# Fitting a nanobody to a DUF3866 family protein

The surface this nanobody covers is a patch of strands rich in aromatic and aliphatic side chains, bordered by short helical turns and the start of the chain. It belongs to a DUF3866 family protein from Promicromonosporaceae, and the sequence may represent just one domain.

Target sequence: MITWRTATVVSHAKAWTGAQELNVKLHTPLPGRPDDPHATVRALAYTQLVGTPHPGDHVLLNVSALARGLGTGGYALVVGLGQDSVAGP

Starting nanobody: QVQLVETGGGLVQAGGSLRLSCAASGNIFSLDIMGWFRQAPGKQRELVAAIDSGGSTGYADSVKGRFTISRDNTKGSVYLQMNSLKPEDTAVYYCAAIELLPGPTLDLYWGRGTQVTVSS

The predicted pose of the binder on its target:
Amino acid sequence: MITWRTATVVSHAKAWTGAQELNVKLHTPLPGRPDDPHATVRALAYTQLVGTPHPGDHVLLNVSALARGLGTGGYALVVGLGQDSVAGP
Amino acid sequence: QVQLVETGGGLVQAGGSLRLSCAASGNIFSLDIMGWFRQAPGKQRELVAAIDSGGSTGYADSVKGRFTISRDNTKGSVYLQMNSLKPEDTAVYYCAAIELLPGPTLDLYWGRGTQVTVSS
């Protein structure tokens, strides 16, 4: 099971020191949820890790906690920013 | 508290290989994600590879097929095997570790970095 996804940032939500909550649209379904292929999910971007992604940016997410329904409040974690989709067909 | 120490950087010819190691100490069993980031002079730091506690991996497109991340959860170590190195891979490579906390919080730990220089 692949726990990494690419997504496009839709909007910013709450922010606090060092962190920005995002709404992101997944490019492929969550593991175990093939019936929701275009899910908008909550993600966290920590500025010391990835800066602050903007609407329209492509991001790499770890979705392990979100897919399992465990852990840190159901957020995907932004781990990579930028041009993953443009690095090659 | 977690401390991270990178080793294995150095100077290598294009096409060569290096293996980076990152040793974690402290509360290592709570680390959910470990990975490697790199920063070339004048550029933003970028993800290279990451691995979660279940062994699932993610890679930057620029390194897929050439770099392999692995993790020893019992030692709290993470490794990066870098093959087919290119001058564009020249950067300071940083180990990172992430502990996910209850709610929308985390602890983020960085190593000091190790220089990788790939000559043409």
């Amino acid at each position: 099971m692949i726990t990494w996804r690419t997504a496009t940032v839709v909007s910013h939500a709450k922010a606090w020191t060092g962190a920005q909550e995002l709404n992101v649209k997944l490019h492929t379904p969550l593991p175990g949820r093939p019936d929701d292929p275009h899910a908008t999910v909550r993600a966290l971007a920590y500025t010391q890790l990835v800066g602050t992604p903007h609407p329209g940016d492509h991001v790499l997410l770890n979705v392990s906690a979100l897919a399992r329904g465990l852990g840190t409040g159901g957020y995907a974690l932004v781990v990579g920013l930028g041009q993953d989709s443009v690095a090659g067909p | 508290q977690v401390q991270l120490v990178e080793t294995g950087g150095g100077l290598v010819q294009a096409g060569g290989s290096l293996r980076l190691s990152c040793a974690a100490s402290g509360n290592i069993f709570s680390l959910d994600i470990m990975g490697w980031f790199r920063q070339a002079p004048g550029k933003q730091r970028e993800l290279v590879a990451a691995i979660d506690s279940g062994g699932s991996t993610g890679y930057a497109d620029s390194v897929k097929g050439r770099f392999t991340i692995s993790r020893d959860n019992t030692k709290g170590s993470v490794y990066l095997q870098m093959n087919s190195l290119k001058p564009e891979d020249t950067a300071v490579y940083y180990c990172a570790a992430i502990e996910l906390l209850p709610g929308p919080t985390l602890d983020l730990y960085w190593g000091r970095g190790t220089q990788v220089t790939v000559s043409s």

Residues are numbered sequentially along each chain, not by an antibody scheme. All structures and outcomes here are computed rather than measured, so they could be mistaken.

At the start, the binder's CDR2 loop lies against target Thr3 and Trp4. CDR3 reaches target Tyr46 and Leu77, while framework residues cover target Leu49 and Val79. Each candidate changes the binder, building on the best design so far.

## 1. Gly58→Pro

Problem: How is the Gly58→Pro variant predicted to bind compared with the starting design?

Solution: More tightly. Gly58 in CDR2 only grazes target Trp4, whereas proline packs against both Trp4 and Leu60. Binder Asp52 gains packing and a hydrogen bond with that tryptophan, and binder Trp110 bonds to the backbone of target Gln48. Proline's ring probably fills a hydrophobic gap while stiffening the backbone. The change is kept.

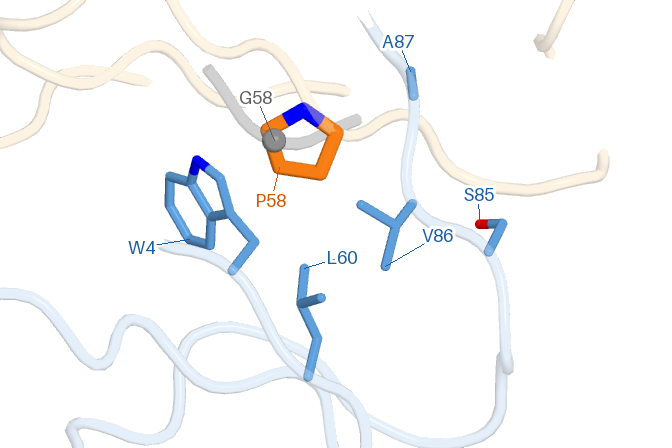
Gly58→Pro near target Trp4 and Leu60, with the old side chain in gray, the new one in orange and target residues in blue. Dashes in these pictures mark polar contacts in a single prediction; the text counts only contacts that most of the models share.

## 2. Ala50→Pro/Ser56→Tyr

Problem: Is Ala50→Pro/Ser56→Tyr predicted to help, hurt or be neutral?

Solution: It hurts badly, leaving no reliable model of the complex. Both CDR2 residues had engaged target Trp4, Ala50 by packing and Ser56 by hydrogen bonding. Proline may distort the backbone, or tyrosine may crowd the site, but their effects cannot be separated. Both are dropped.

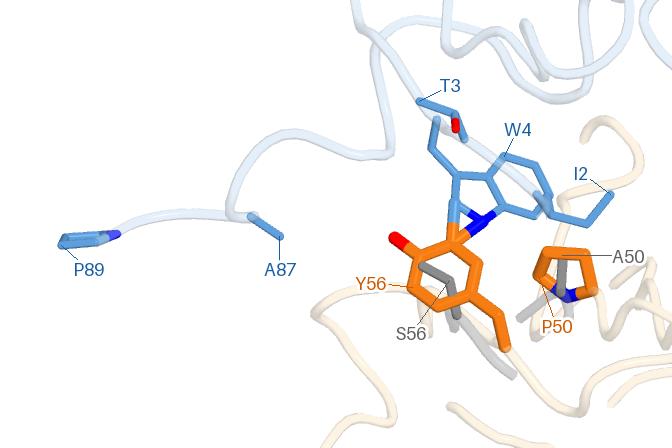
Ala50→Pro/Ser56→Tyr, shown with target Ile2, Thr3 and Trp4.

## 3. Asp52→Asn/Gly55→Leu

Problem: Does the modelled binder hold the target better with Asp52→Asn/Gly55→Leu?

Solution: No, far worse, and its placement becomes uncertain. Asp52 had hydrogen-bonded to target Thr3 and Trp4, while its CDR2 neighbor Gly55 had no lasting contact. Asparagine removes the charge and swaps an acceptor for a donor, and leucine restricts the loop. Either could be responsible, and neither is kept.

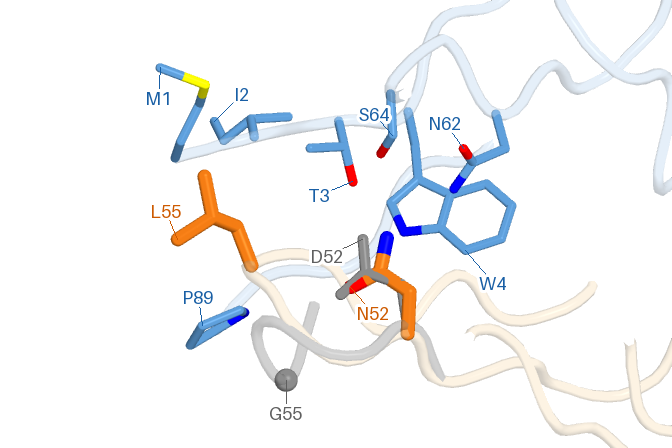
Asp52→Asn/Gly55→Leu laid onto the earlier design's pose, near target Thr3, Trp4 and Asn62.

## 4. Ser56→Gly

Problem: Is the binder expected to be worse after Ser56→Gly?

Solution: No, it is predicted to bind better. Glycine gives up serine's side-chain hydrogen bond to target Trp4 but keeps the backbone one, and binder Asp52 picks up a bond to target Asn62. Extra room or backbone freedom may let CDR2 settle more comfortably. Gly56 joins Pro58 in the best design so far.

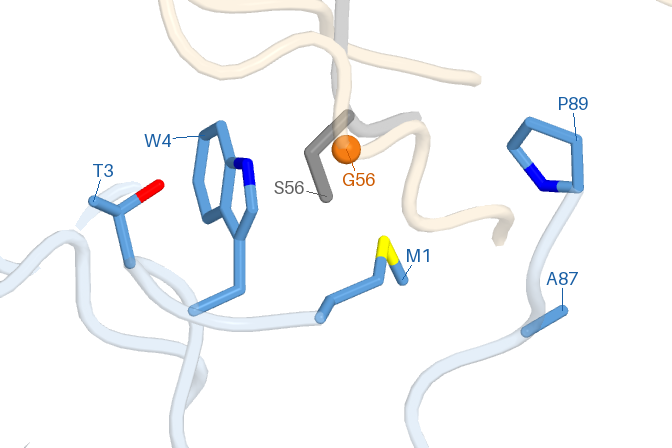
Ser56→Gly beside target Thr3 and Trp4.

## 5. Pro104→Gly/Leu106→Ile

Problem: Does Pro104→Gly/Leu106→Ile push the predicted affinity up or down?

Solution: Up. In CDR3, Gly104 keeps the backbone hydrogen bond to target Tyr46 but loses proline's packing against target Trp16, Leu44 and Tyr75. Ile106 rests on target Tyr46 and Leu77, as leucine did, and binder Thr105 loses its backbone bond to that tyrosine. These contacts do not explain the gain, and neither change can take the credit alone. Both are carried forward.

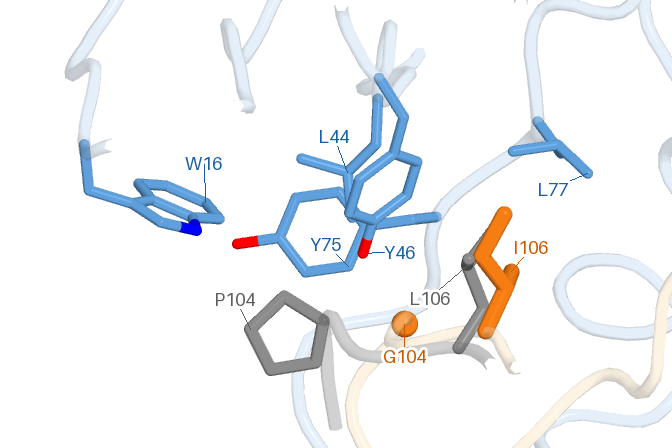
Pro104→Gly/Leu106→Ile with target Trp16, Leu44, Tyr46, Tyr75 and Leu77.

## 6. Gly56→Trp

Problem: Is Gly56→Trp expected to increase affinity?

Solution: No, a large decrease is expected, with no dependable binding position. Glycine had held target Trp4 through its backbone alone. A bulky indole probably cannot fit while CDR2 stays close enough to make that bond. Gly56 stays.

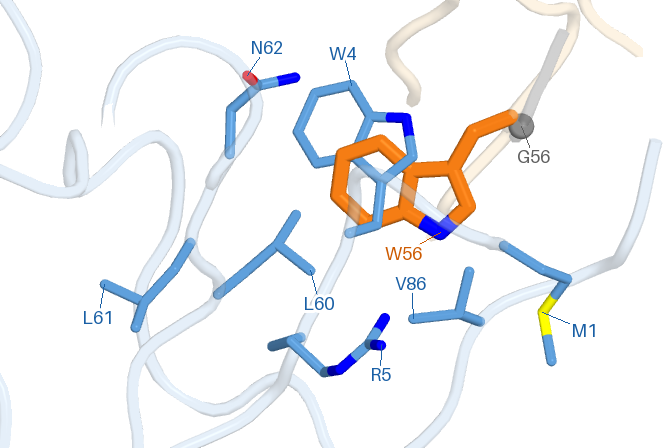
Gly56→Trp laid onto the earlier design's pose, near target Met1, Trp4 and Leu60.

## 7. Gly54→Ser/Tyr59→Asp

Problem: How does predicted binding with Gly54→Ser/Tyr59→Asp compare with the best design so far?

Solution: It is weaker. CDR2 position 54 makes no persistent contact as either residue. Tyr59 had brushed target Ser85 and Ala87, while Asp59 lies against target Met1. Binder Asp52 loses its hold on target Trp4 and Asn62, suggesting that one or both changes shift the loop. The pair is discarded.

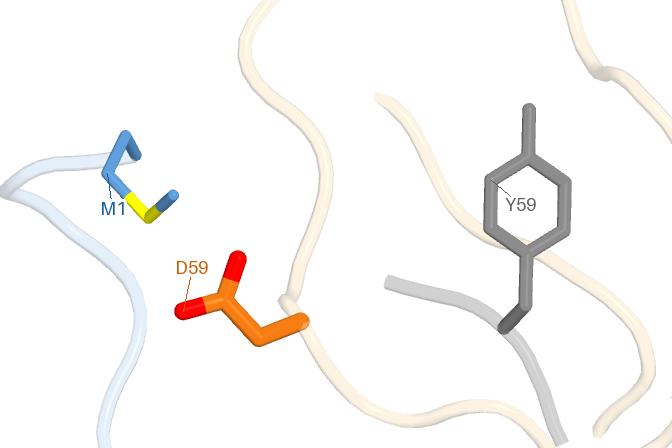
Tyr59→Asp near target Met1, with the old binder laid onto the new pose.

## 8. Gly56→Asn

Problem: In the model, does Gly56→Asn help, hurt or make no difference?

Solution: It hurts a great deal. Asparagine bonds to the backbone of target Met1 and packs on target Ile2, but the backbone bond to target Trp4 disappears. So does the bond from binder Asp52 to target Asn62. New contacts at the chain's tip seem a poor trade for these, and glycine remains.

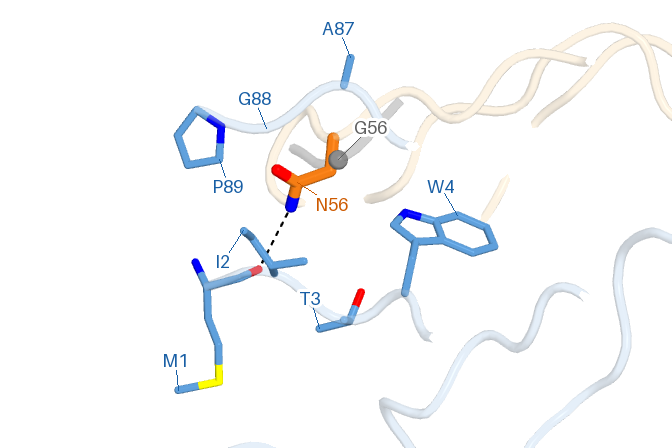
Gly56→Asn beside target Met1, Ile2 and Trp4.

## 9. Pro58→His

Problem: Is the binder predicted to bind better with Pro58→His?

Solution: No, much worse. In the best design so far, proline packs against target Trp4, Leu60 and Val86. Histidine misses Val86, and binder Asp52 loses its contacts with target Trp4 and Asn62. The larger, polar ring probably suits this hydrophobic spot poorly and lacks proline's backbone restraint. Pro58 stays.

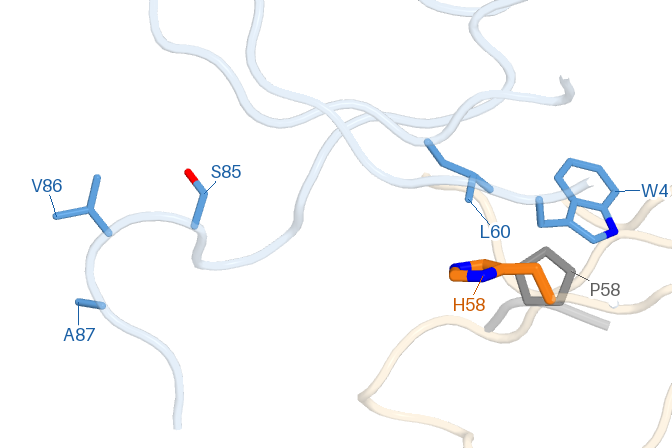
Pro58→His among target Trp4, Leu60 and Val86.

## 10. Asp52→Thr/Leu108→Ala

Problem: Does Asp52→Thr/Leu108→Ala make for a worse binder in the prediction?

Solution: Yes, far worse, with no trustworthy docking. Threonine removes the carboxylate from a residue that bonded to target Thr3, Trp4 and Asn62. Alanine trims the CDR3 side chain that covered target Gln48 and Leu49. With separate parts of the interface altered together, the blame cannot be divided. Neither change is kept.

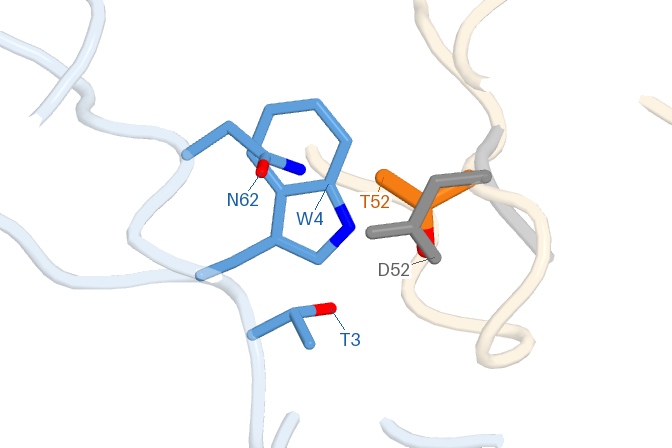
Asp52→Thr laid onto the earlier design's pose, with target Thr3, Trp4 and Asn62.

## 11. Gly56→Thr

Problem: Which way does Gly56→Thr move the computed affinity?

Solution: Down. Threonine keeps the backbone bond to target Trp4 and adds a side-chain one, much as serine had, while binder Asp61 gains a bond to target Ser85. The added contacts do not account for the decline. Since serine also trails glycine, even a small side chain may cost more in fit than its hydroxyl repays. Gly56 is retained.

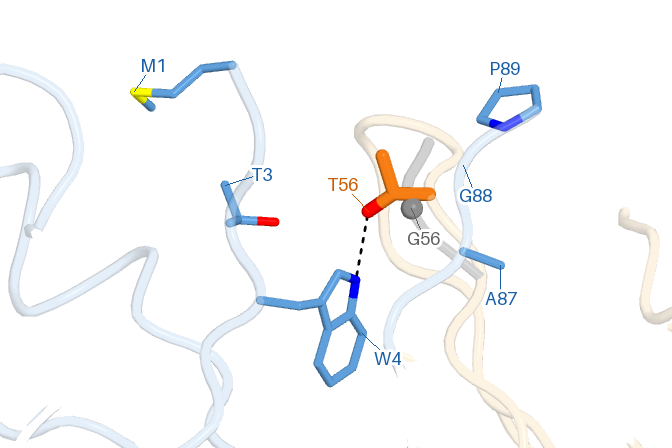
Gly56→Thr beside target Thr3 and Trp4.

## 12. Asp52→Gly

Problem: Should we expect Asp52→Gly to raise affinity?

Solution: No, a steep fall is expected, and the complex can no longer be modelled with confidence. Glycine has no side chain to bond with target Thr3, Trp4 and Asn62 or to pack on the tryptophan. Because this change comes alone, it supports the inference that aspartate anchors CDR2. Asp52 stays.

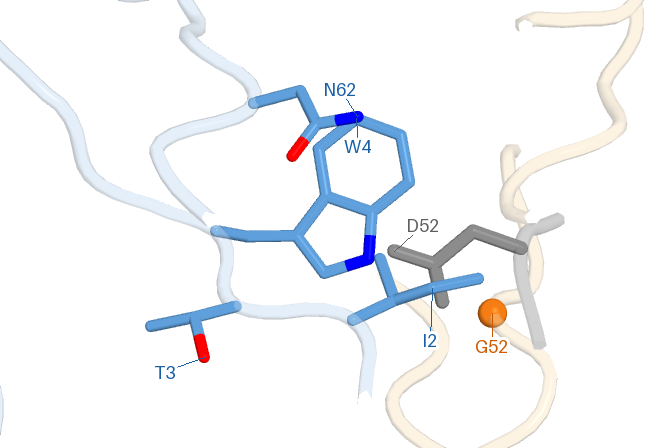
Asp52→Gly with target Thr3, Trp4 and Asn62.

## 13. Ser53→Thr/Gly55→Leu

Problem: How well is the Ser53→Thr/Gly55→Leu variant predicted to bind next to the best design so far?

Solution: Far more weakly, with no convincing placement. Neither original CDR2 residue touches the target consistently, so lost contacts offer no explanation. Gly55→Leu also appears in candidate 3, hinting that the turn needs glycine's flexibility, but it is not isolated in either case. Both changes are dropped.

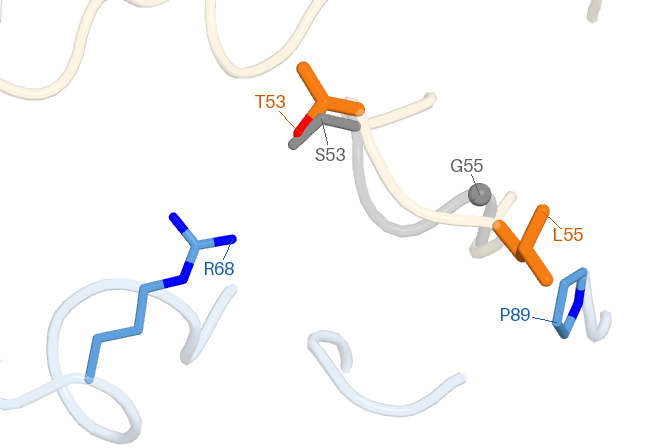
Ser53→Thr/Gly55→Leu laid onto the earlier design's pose, with target Arg68 and Pro89.

## 14. Tyr59→Ala/Ile106→Met

Problem: Would you predict Tyr59→Ala/Ile106→Met to be helpful, harmful or neutral?

Solution: Very harmful in the model, which finds no reliable fit. Alanine removes a ring that only skimmed target Ser85 and Ala87. Methionine puts a longer, more flexible chain where isoleucine packed on target Tyr46 and Leu77. Lost support for CDR2 or poorer CDR3 packing could each contribute. The pair is set aside.

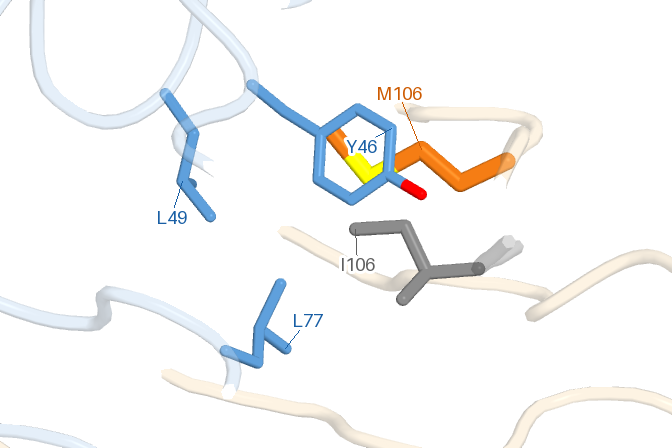
Ile106→Met with target Tyr46, Leu49 and Leu77.

## 15. Ile106→Pro

Problem: Does Ile106→Pro improve the modelled binding?

Solution: No, it makes it far worse. Proline still packs on target Tyr46 and Leu77, and binder Thr105 now touches the tyrosine too. However, binder Gly104 loses its backbone hydrogen bond to that residue. Proline's constrained backbone probably bends CDR3 out of alignment. Ile106 stays.

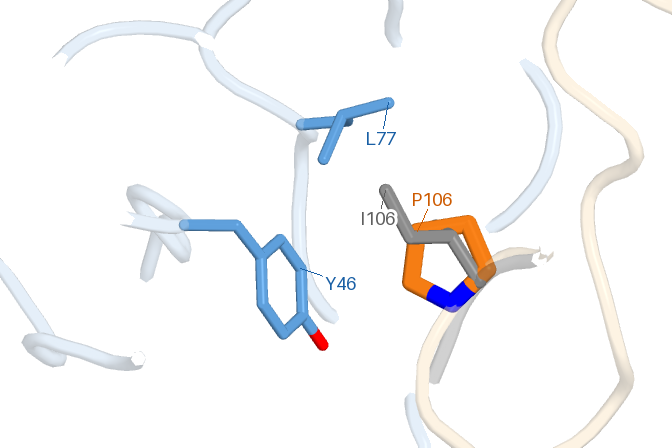
Ile106→Pro against target Tyr46 and Leu77.

## 16. Asp52→Glu/Leu100→Asp

Problem: Is the predicted binding worse after Asp52→Glu/Leu100→Asp?

Solution: Yes, much worse, and the binding position is unresolved. Glutamate keeps the charge but may overreach target Thr3, Trp4 and Asn62. Asp100 brings a charge to CDR3 where leucine lightly touched target Asn62, Ser64 and Leu77, which could be costly if buried. Either might explain the result, and neither is kept.

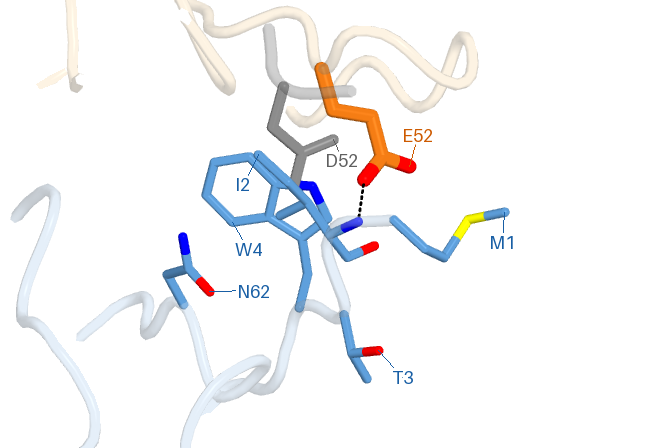
Asp52→Glu near target Thr3, Trp4 and Asn62.

## What this target wants

The best design overall is candidate 5, carrying Ser56→Gly/Gly58→Pro/Pro104→Gly/Leu106→Ile. It is predicted to bind far better than the starting nanobody, with a confidently modelled interface.

Final sequence: QVQLVETGGGLVQAGGSLRLSCAASGNIFSLDIMGWFRQAPGKQRELVAAIDSGGGTPYADSVKGRFTISRDNTKGSVYLQMNSLKPEDTAVYYCAAIELLPGGTIDLYWGRGTQVTVSS

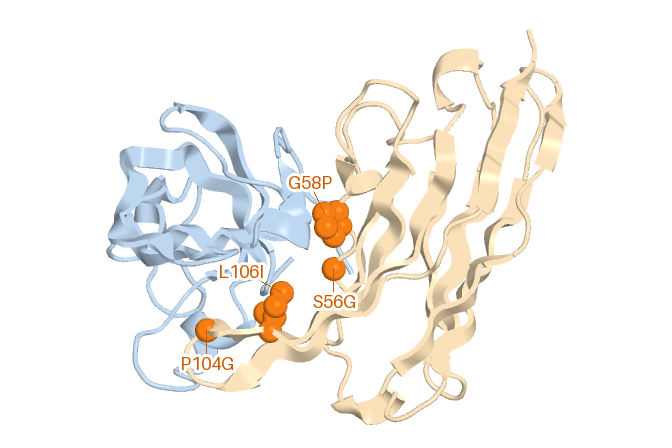
The final complex, with the target in pale blue, the binder in pale orange and side chains that differ from the start as orange spheres.

The predictions favor a close-fitting CDR2 around target Trp4. That means aspartate at binder position 52 for hydrogen bonds to target Thr3, Trp4 and Asn62, glycine at 56 for a backbone bond, and proline at 58 for packing on target Trp4, Leu60 and Val86. Binder Ile33 and Ala50 also rest on the tryptophan.

In CDR3, they favor Gly104 and Ile106 as a pair, combining a backbone bond to target Tyr46 with branched hydrophobic packing on Tyr46 and Leu77. Binder Phe37, Ile98, Leu108 and Trp110 surround target Leu49, and binder Leu47 covers target Val79 and Gly80. Nonpolar side chains look appropriate at these positions, though none was varied alone.

The predictions argue against replacing binder Asp52, adding a side chain at 56, or placing histidine at 58 or proline at 106. Leucine at 55 is suspect, on evidence from paired changes only. Above all, they disfavor extra contacts that come at the expense of the hydrogen bonds to target Trp4, Asn62 and Tyr46 made by binder Asp52, Gly56 and Gly104.